Client: The target is the putative 4-hydroxy-4-methyl-2-oxoglutarate aldolase of Xanthomonas campestris pv. campestris.

Target sequence: MTWTTPDLCDRFPEVAVAEPLFRHFGGRTTFSGPIATVRCVEDNSRIRELASTPGDGRVLVVDGQGSLRHALFGDQIGAQAVANGWAGVLIHGCVRDVEILAGLPLGVLALAACPRRTERRDLGDVDVPVNFAGVAFVPGHWLYADANGVVVAAAPLSLEVVGMEH

Starting minibinder: SIDLSKLDDEEFERLAGYFVALAIFIRKGEKKKKDIEQIKDRQINKLRKRFPEYSYEEAEKFVEELQKIFLEKYPGIPIFKFAKDFLEEIKNN

In silico complex, binder last:
Amino acid sequence: MTWTTPDLCDRFPEVAVAEPLFRHFGGRTTFSGPIATVRCVEDNSRIRELASTPGDGRVLVVDGQGSLRHALFGDQIGAQAVANGWAGVLIHGCVRDVEILAGLPLGVLALAACPRRTERRDLGDVDVPVNFAGVAFVPGHWLYADANGVVVAAAPLSLEVVGMEH
Amino acid sequence: SIDLSKLDDEEFERLAGYFVALAIFIRKGEKKKKDIEQIKDRQINKLRKRFPEYSYEEAEKFVEELQKIFLEKYPGIPIFKFAKDFLEEIKNN
Repeated sequence: MTWTTPDLCDRFPEVAVAEPLFRHFGGRTTFSGPIATVRCVEDNSRIRELASTPGDGRVLVVDGQGSLRHALFGDQIGAQAVANGWAGVLIHGCVRDVEILAGLPLGVLALAACPRRTERRDLGDVDVPVNFAGVAFVPGHWLYADANGVVVAAAPLSLEVVGMEH
Repeated sequence: SIDLSKLDDEEFERLAGYFVALAIFIRKGEKKKKDIEQIKDRQINKLRKRFPEYSYEEAEKFVEELQKIFLEKYPGIPIFKFAKDFLEEIKNN
């Protein structure tokens, strides 16, 4: 890793910075990739569907509407995301199985832990822009995350410059 | 058999991630057999894309043998380090 989100903000003033709402639950606190999106309401059907497809280093951004009542993501879907090559997930909602998620080679950002799983009613939208934490997350844009937070850019940032000097 | 020393660091880590994920799927008992087979099939095809000289059946045998050995060596839910150490041992032998 040759970048930090503070350095990205300093060098690329156009990046969007997400409000600091999320906690790290995954085994990788630094991760980045192209954005894929899900929008859902207490239903993880589309999340499971997307995690079961090739991730190709993408970050799955989930707008669960901020619900704290059910977990959208747990160890099974997390293992699926790892197996399929996803770099990480950012969830506007809750996760569970956090002791297992911490051992996965996956970025996992979410609002909180919640032990109750959502139902699966075959609902939700894929590949639509989602908005939360003061940022628009658009499919194909790029997400960069570390311990300092989350930034979003419309195209991949030129990372070779980040490691040279301030 | 397949020469793991030819994988770059990212390819190596993704393969290690597969074995962690597989252990979770099998031991938690919540995944259907068809879901586990789908993930295995994708891993086999990744190996064949990287090592095109191997048939599907040869790559499948390699993955299944490593699966068996890995699961016996780590009877609980393994962490990523264990999977990396396992593959490093295979790479060097």

Consultant: Every structure and effect here is a computed prediction, with no binding measurements behind it.

Client: What does F25V do to the binder?

Consultant: Predicted binding is weaker. F25, in helix 1, rests against target A79 and Q80, and with valine the model cannot place the binder reliably. The shorter side chain probably fails to cover that surface. The starting design remains the parent, which only a better mutant replaces.

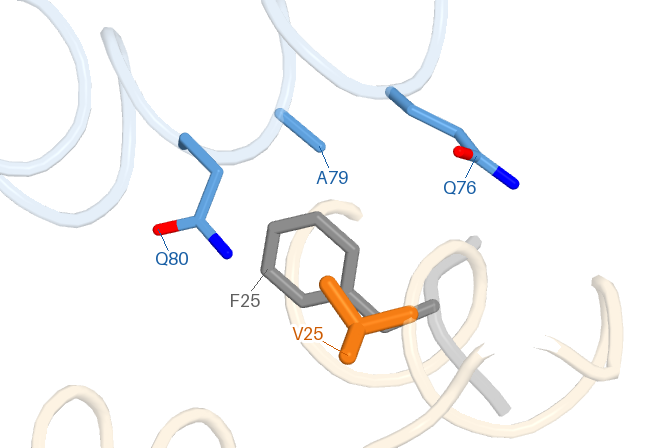
F25V near target Q76, A79 and Q80, with the old side chain gray, the new one orange and target residues blue. Only one of the repeated predictions is pictured each time, with dashes for its possible hydrogen bonds; the text follows the consensus of the predictions, so the two can differ.

Client: And I79N?

Consultant: The predicted effect is positive, so this mutant becomes the parent. The loop isoleucine has no stable partner, whereas asparagine meets target G103. Nearby, binder I77 gains target I100. Binder A21 loses target A83, but a repulsive pairing of binder K31 with target R48 also disappears, so the benefit may be partly indirect.

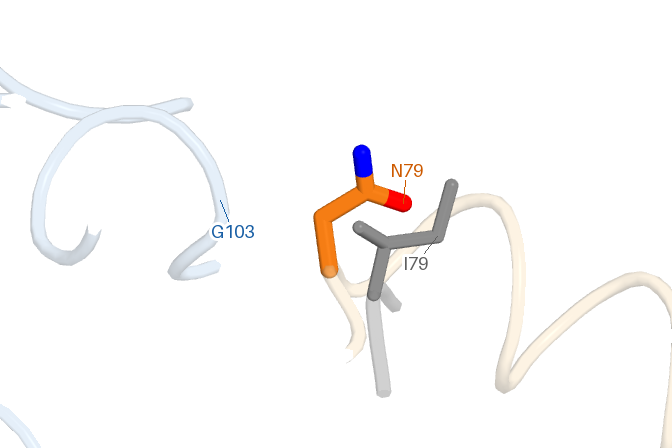
I79N beside target G103.

Client: What about G17E?

Consultant: It is far less likely to bind, by the model. G17, in helix 1, just grazes target V82 and P105, and glutamate leaves no dependable binding arrangement. That nonpolar patch probably offers little room for a side chain.

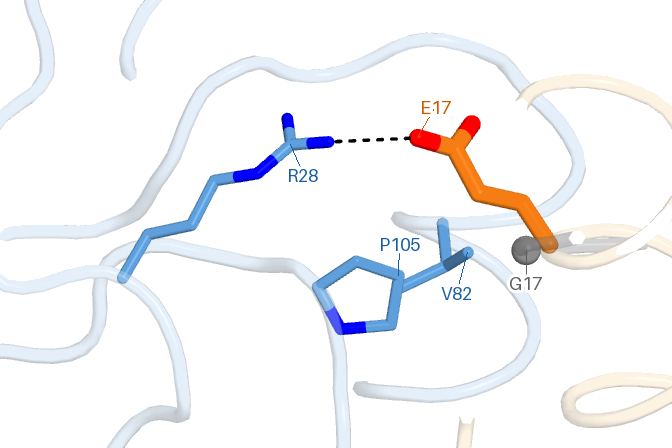
G17E with target R28, V82 and P105.

Client: How do N79P and F80G fare together?

Consultant: They are expected to reduce affinity. Proline keeps only a faint touch on target G103. Glycine, in helix 4, preserves the backbone hydrogen bond to G103 but loses the ring's contact with target P105. Either loss could matter.

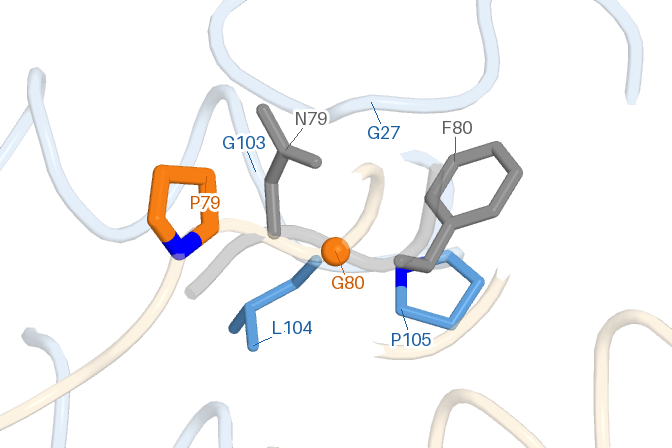
N79P and F80G with target G27, G103, L104 and P105.

Client: And G17L with F25H?

Consultant: The predicted effect is strongly negative, and no trustworthy complex emerges. Leucine may crowd target V82 and P105, while histidine puts a more polar ring where phenylalanine covers target A79 and Q80. Their shares cannot be separated.

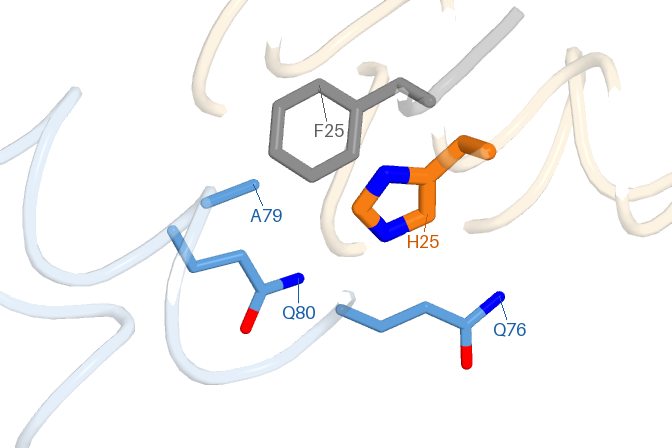
F25H near target Q76, A79 and Q80.

Client: What happens with I24Y?

Consultant: Predicted binding is weaker. In helix 1, I24 touches target D75, A79 and I100. Tyrosine adds hydrogen bonds to target D75 and the Q76 backbone, but both it and binder I77 lose I100. The polar gains apparently do not repay the lost hydrophobic contact.

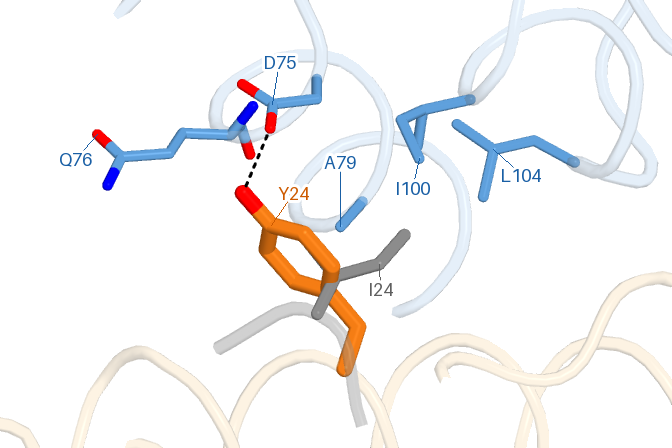
I24Y among target D75, Q76, A79, I100 and L104.

Client: What about G17A with N79I?

Consultant: The pair is expected to reduce affinity greatly, and the model no longer settles on a position for the binder. Even alanine's methyl group may be too much beside target V82 and P105. Isoleucine also undoes the earlier substitution that brought position 79 against target G103, so alanine cannot take all the blame.

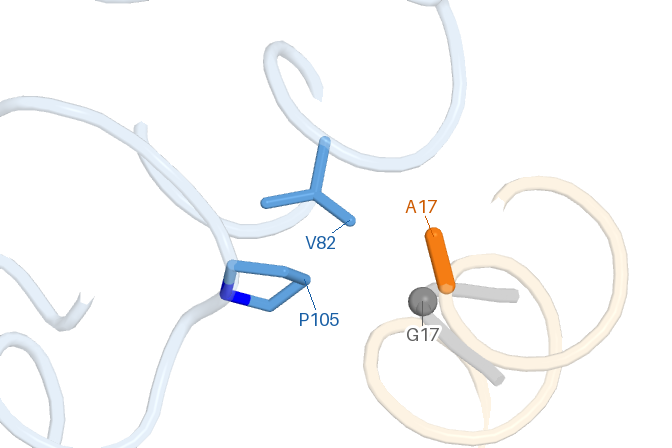
G17A beside target V82 and P105.

Client: How about A21V plus N79Q?

Consultant: This mutant is less likely to bind, by the model. Valine extends the helix 1 contact from target A79 to V82 and A83, and glutamine keeps target G103. Binder F25 trades target Q80 for Q76, perhaps reflecting a nudged helix, but the contacts give no clear cause.

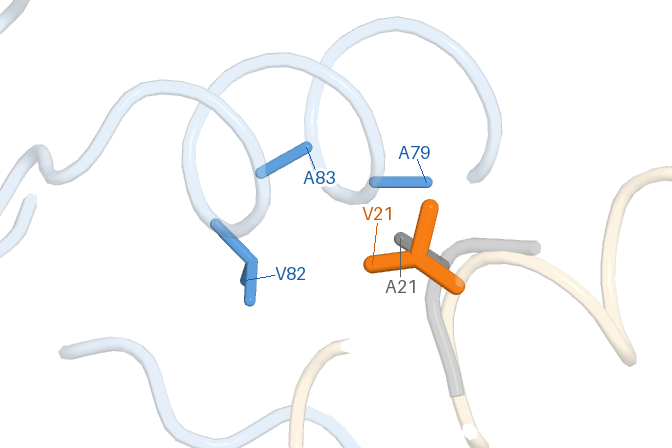
A21V facing target A79, V82 and A83.

Client: And S1G with A21L?

Consultant: Predicted binding is much weaker. Binder position 1 has no lasting contact either way. Leucine reaches target Q76 and Q80 as well as A79, but the binder shifts: its I24 loses A79, and its F25 loses A79 and Q80. Bulk at 21 is the likelier cause, though it is not isolated.

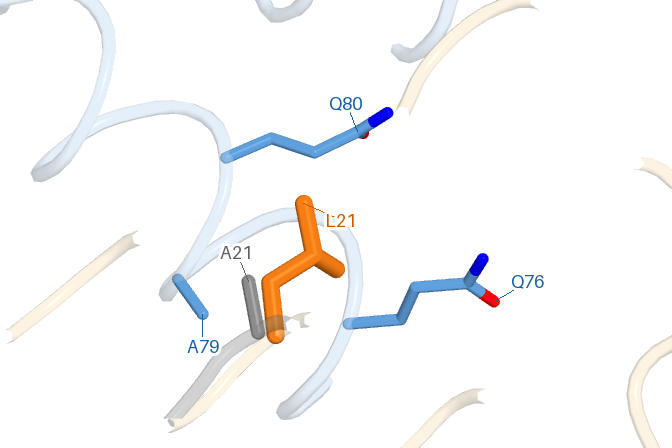
A21L with target Q76, A79 and Q80, the old binder overlaid on the new pose.

Client: What do K32Y and R42K do?

Consultant: They are expected to enhance affinity greatly, and both enter the parent. Loop residue K32 has no regular partner, while tyrosine lies against target Q76 and hydrogen-bonds to it, a pairing suited to a ring with a hydroxyl. In helix 2, lysine keeps arginine's hydrogen bond to target N84. Binder F25 also gains Q76, and binder D35 bonds to target Q80. Tyrosine looks important, but the credit belongs to the pair.

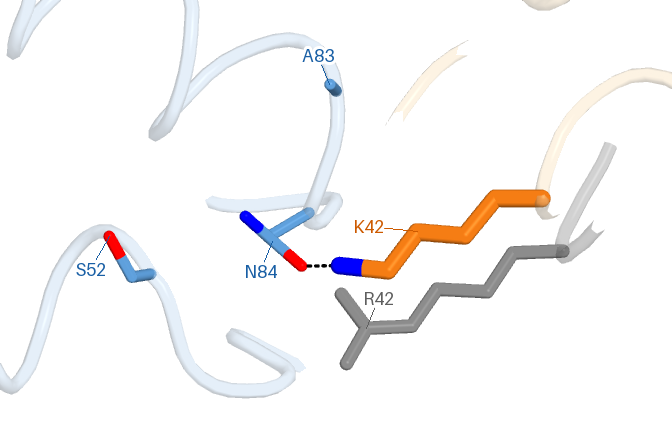
R42K near target S52, A83 and N84.

Client: What about D35P with I77E?

Consultant: The predicted effect is strongly negative, leaving the binder's placement uncertain. Proline cannot make aspartate's hydrogen bond to target Q80 and may distort helix 2. Glutamate replaces a nonpolar contact with target E99 and I100, and E99 could repel it.

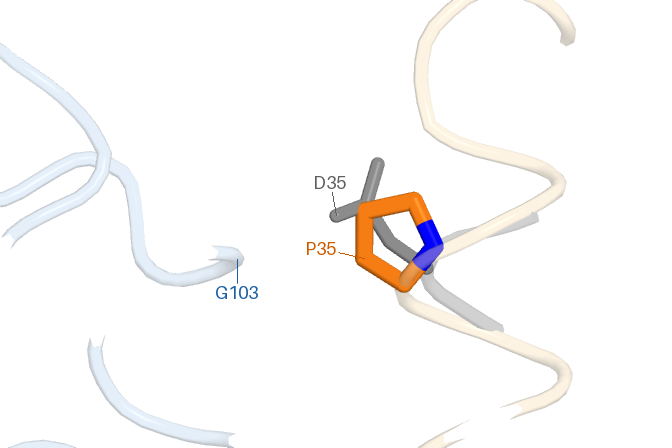
D35P with target G103 drawn, the old binder overlaid on the new pose.

Client: And V20L?

Consultant: It is expected to reduce affinity. V20, in helix 1, only skims target G103 and L104. Leucine makes fuller contact with L104, while binder I77 loses target E99. Extra bulk may disturb that loop, but other contacts are gained, so the explanation is uncertain.

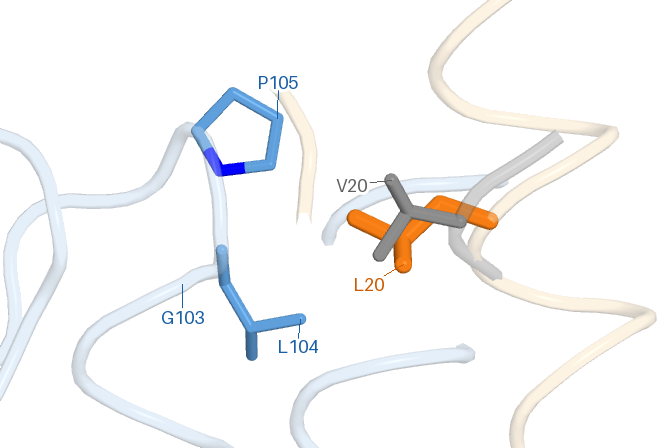
V20L beside target G103, L104 and P105.

Client: How does I77L with N79S compare?

Consultant: Predicted binding is essentially unchanged, and the parent stays. Leucine keeps isoleucine's contacts with target E99 and I100. Serine sits against target G103, which asparagine only brushes in this parent. The loop seems to tolerate conservative substitutions.

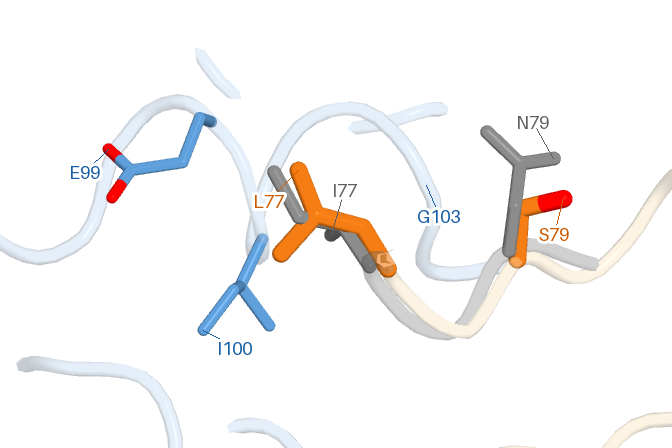
I77L and N79S with target E99, I100 and G103.

Client: What about I69K and F80Y?

Consultant: This mutant is much less likely to bind, by the model. Position 69, in helix 3, has no consistent target contact before or after, and tyrosine retains phenylalanine's contacts with target G103 and P105. Binder D8 and E10 come near the similarly charged target E165, and binder I77 loses target E99. Lysine might unsettle the binder's fold, but the contacts do not readily explain so large a drop.

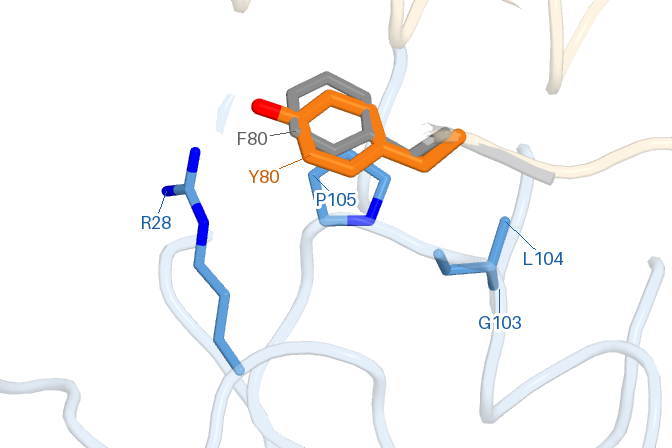
F80Y with target R28, G103, L104 and P105.

Client: And Y32F with K42Y?

Consultant: Predicted binding is far weaker. Phenylalanine still touches target Q76 but lacks the hydroxyl to bond with it. Tyrosine at 42 spreads over target P54, A83 and N84, replacing lysine's N84 hydrogen bond with one to that residue's backbone. Binder I77 also loses target E99 and I100. The parent's hydrogen bonds may be worth more than the added packing.

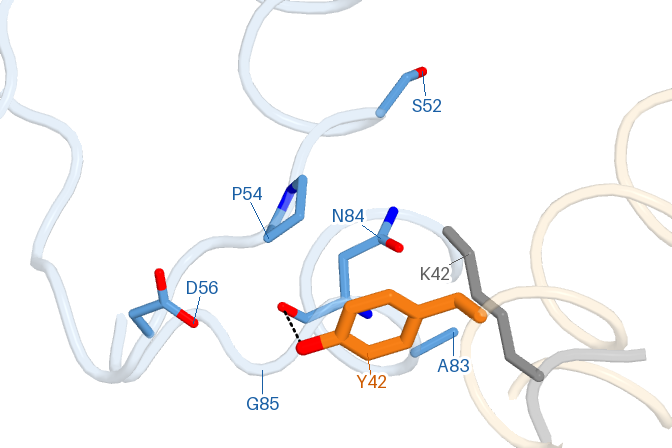
K42Y among target S52, P54, D56, A83, N84 and G85.

Client: What does G17K do?

Consultant: The predicted effect is strongly negative. Lysine contacts target V82 and P105 more fully than glycine, but brings its positive charge near target R28, and binder I24 loses target I100. Since glutamate also fares badly, as do the mutants containing alanine or leucine, limited space is a better common explanation than charge.

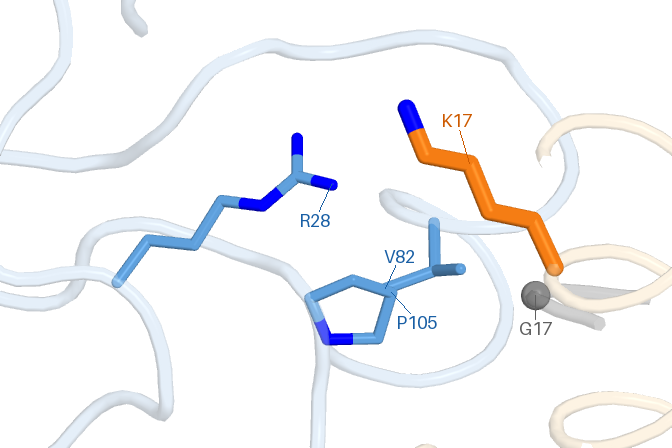
G17K with target R28, V82 and P105.

Client: How about V20S with A21F?

Consultant: Together they are expected to reduce affinity sharply, and the model finds no convincing fit. Serine removes a nonpolar group near target G103 and L104, while phenylalanine is probably too large for alanine's place against target A79.

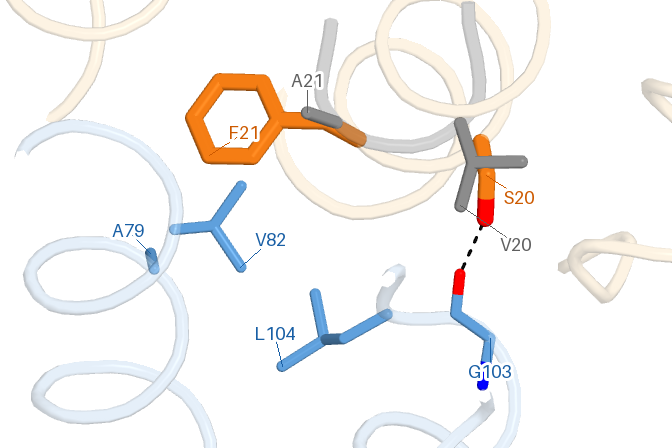
V20S and A21F with target A79, V82, G103 and L104, the old binder overlaid on the new pose.

Client: And Y18I with K34E?

Consultant: Predicted binding is stronger, making this the parent. In helix 1, isoleucine touches target A83 more lightly than tyrosine does, and position 34, in helix 2, has no stable partner either way. Binder I24 gains target L104, and binder K42 settles against target A83 and N84. The benefit may come from better seating of these neighbours, through either substitution.

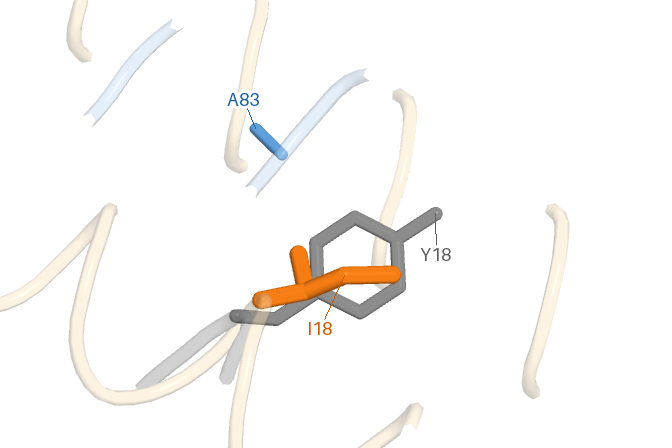
Y18I beside target A83.

Client: What about I18K with F80G?

Consultant: By the model, it is far less likely to bind. Lysine gains packing and a backbone hydrogen bond at target A83, but binder R14 loses its bonds to the backbone of target V82 and A83. Glycine again keeps the bond to target G103 while giving up P105. Both losses plausibly contribute.

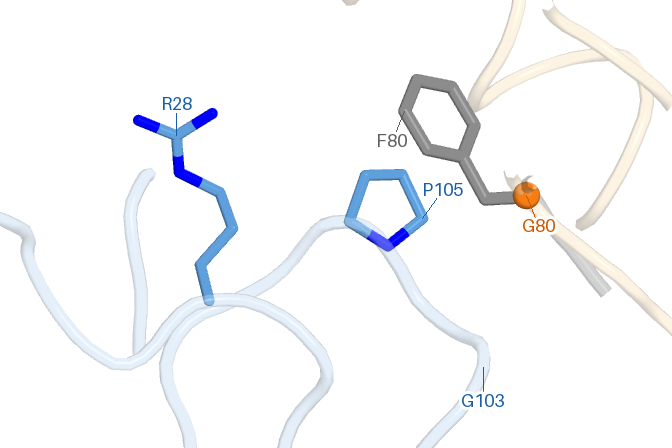
F80G with target R28, G103 and P105.

Client: Which design is best overall?

Consultant: The one carrying Y18I, K32Y, K34E, R42K and I79N. Its predicted binding is much stronger than the starting design's, and its interface is modelled with confidence.

Final sequence: SIDLSKLDDEEFERLAGIFVALAIFIRKGEKYKEDIEQIKDKQINKLRKRFPEYSYEEAEKFVEELQKIFLEKYPGIPNFKFAKDFLEEIKNN

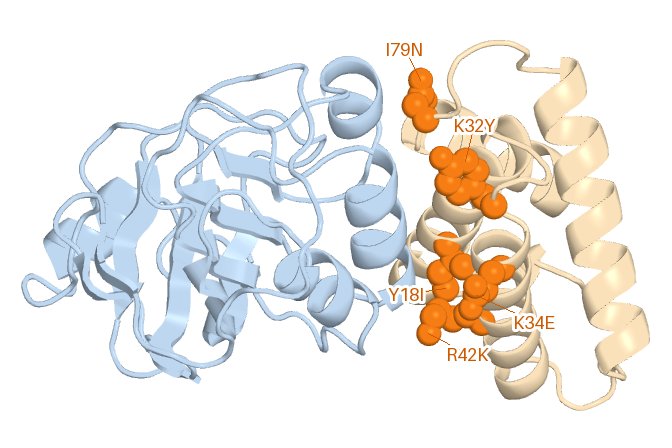
The final complex, with the target pale blue, the binder pale orange and side chains that differ from the start as orange spheres.

Client: So what does this target want from a binder?

Consultant: The predictions favor a close nonpolar fit around target A79, V82 and A83, supplied by a small A21, aliphatic I24 and I39, and aromatic F25, with glycine at binder position 17. Polar groups surround that patch: binder Y32 hydrogen-bonds to target Q76, D35 and Q38 to target Q80, K42 to target N84, and R14 to the target backbone. Binder E13 and K28 form salt bridges with target R28 and D75, respectively.

Along the target stretch from E99 to P105, they favor isoleucine or leucine at binder position 77, asparagine or serine at 79, and phenylalanine at 80. They disfavor replacing glycine 17, enlarging 20, 21 or 24, and losing the ring at 25. Mutants with proline at 35 and an acid at 77, or glycine at 80, also fare poorly, although those lessons, like the one at 21, rest on paired substitutions. Extra contacts at one position often fail to improve predicted binding when neighbours lose theirs.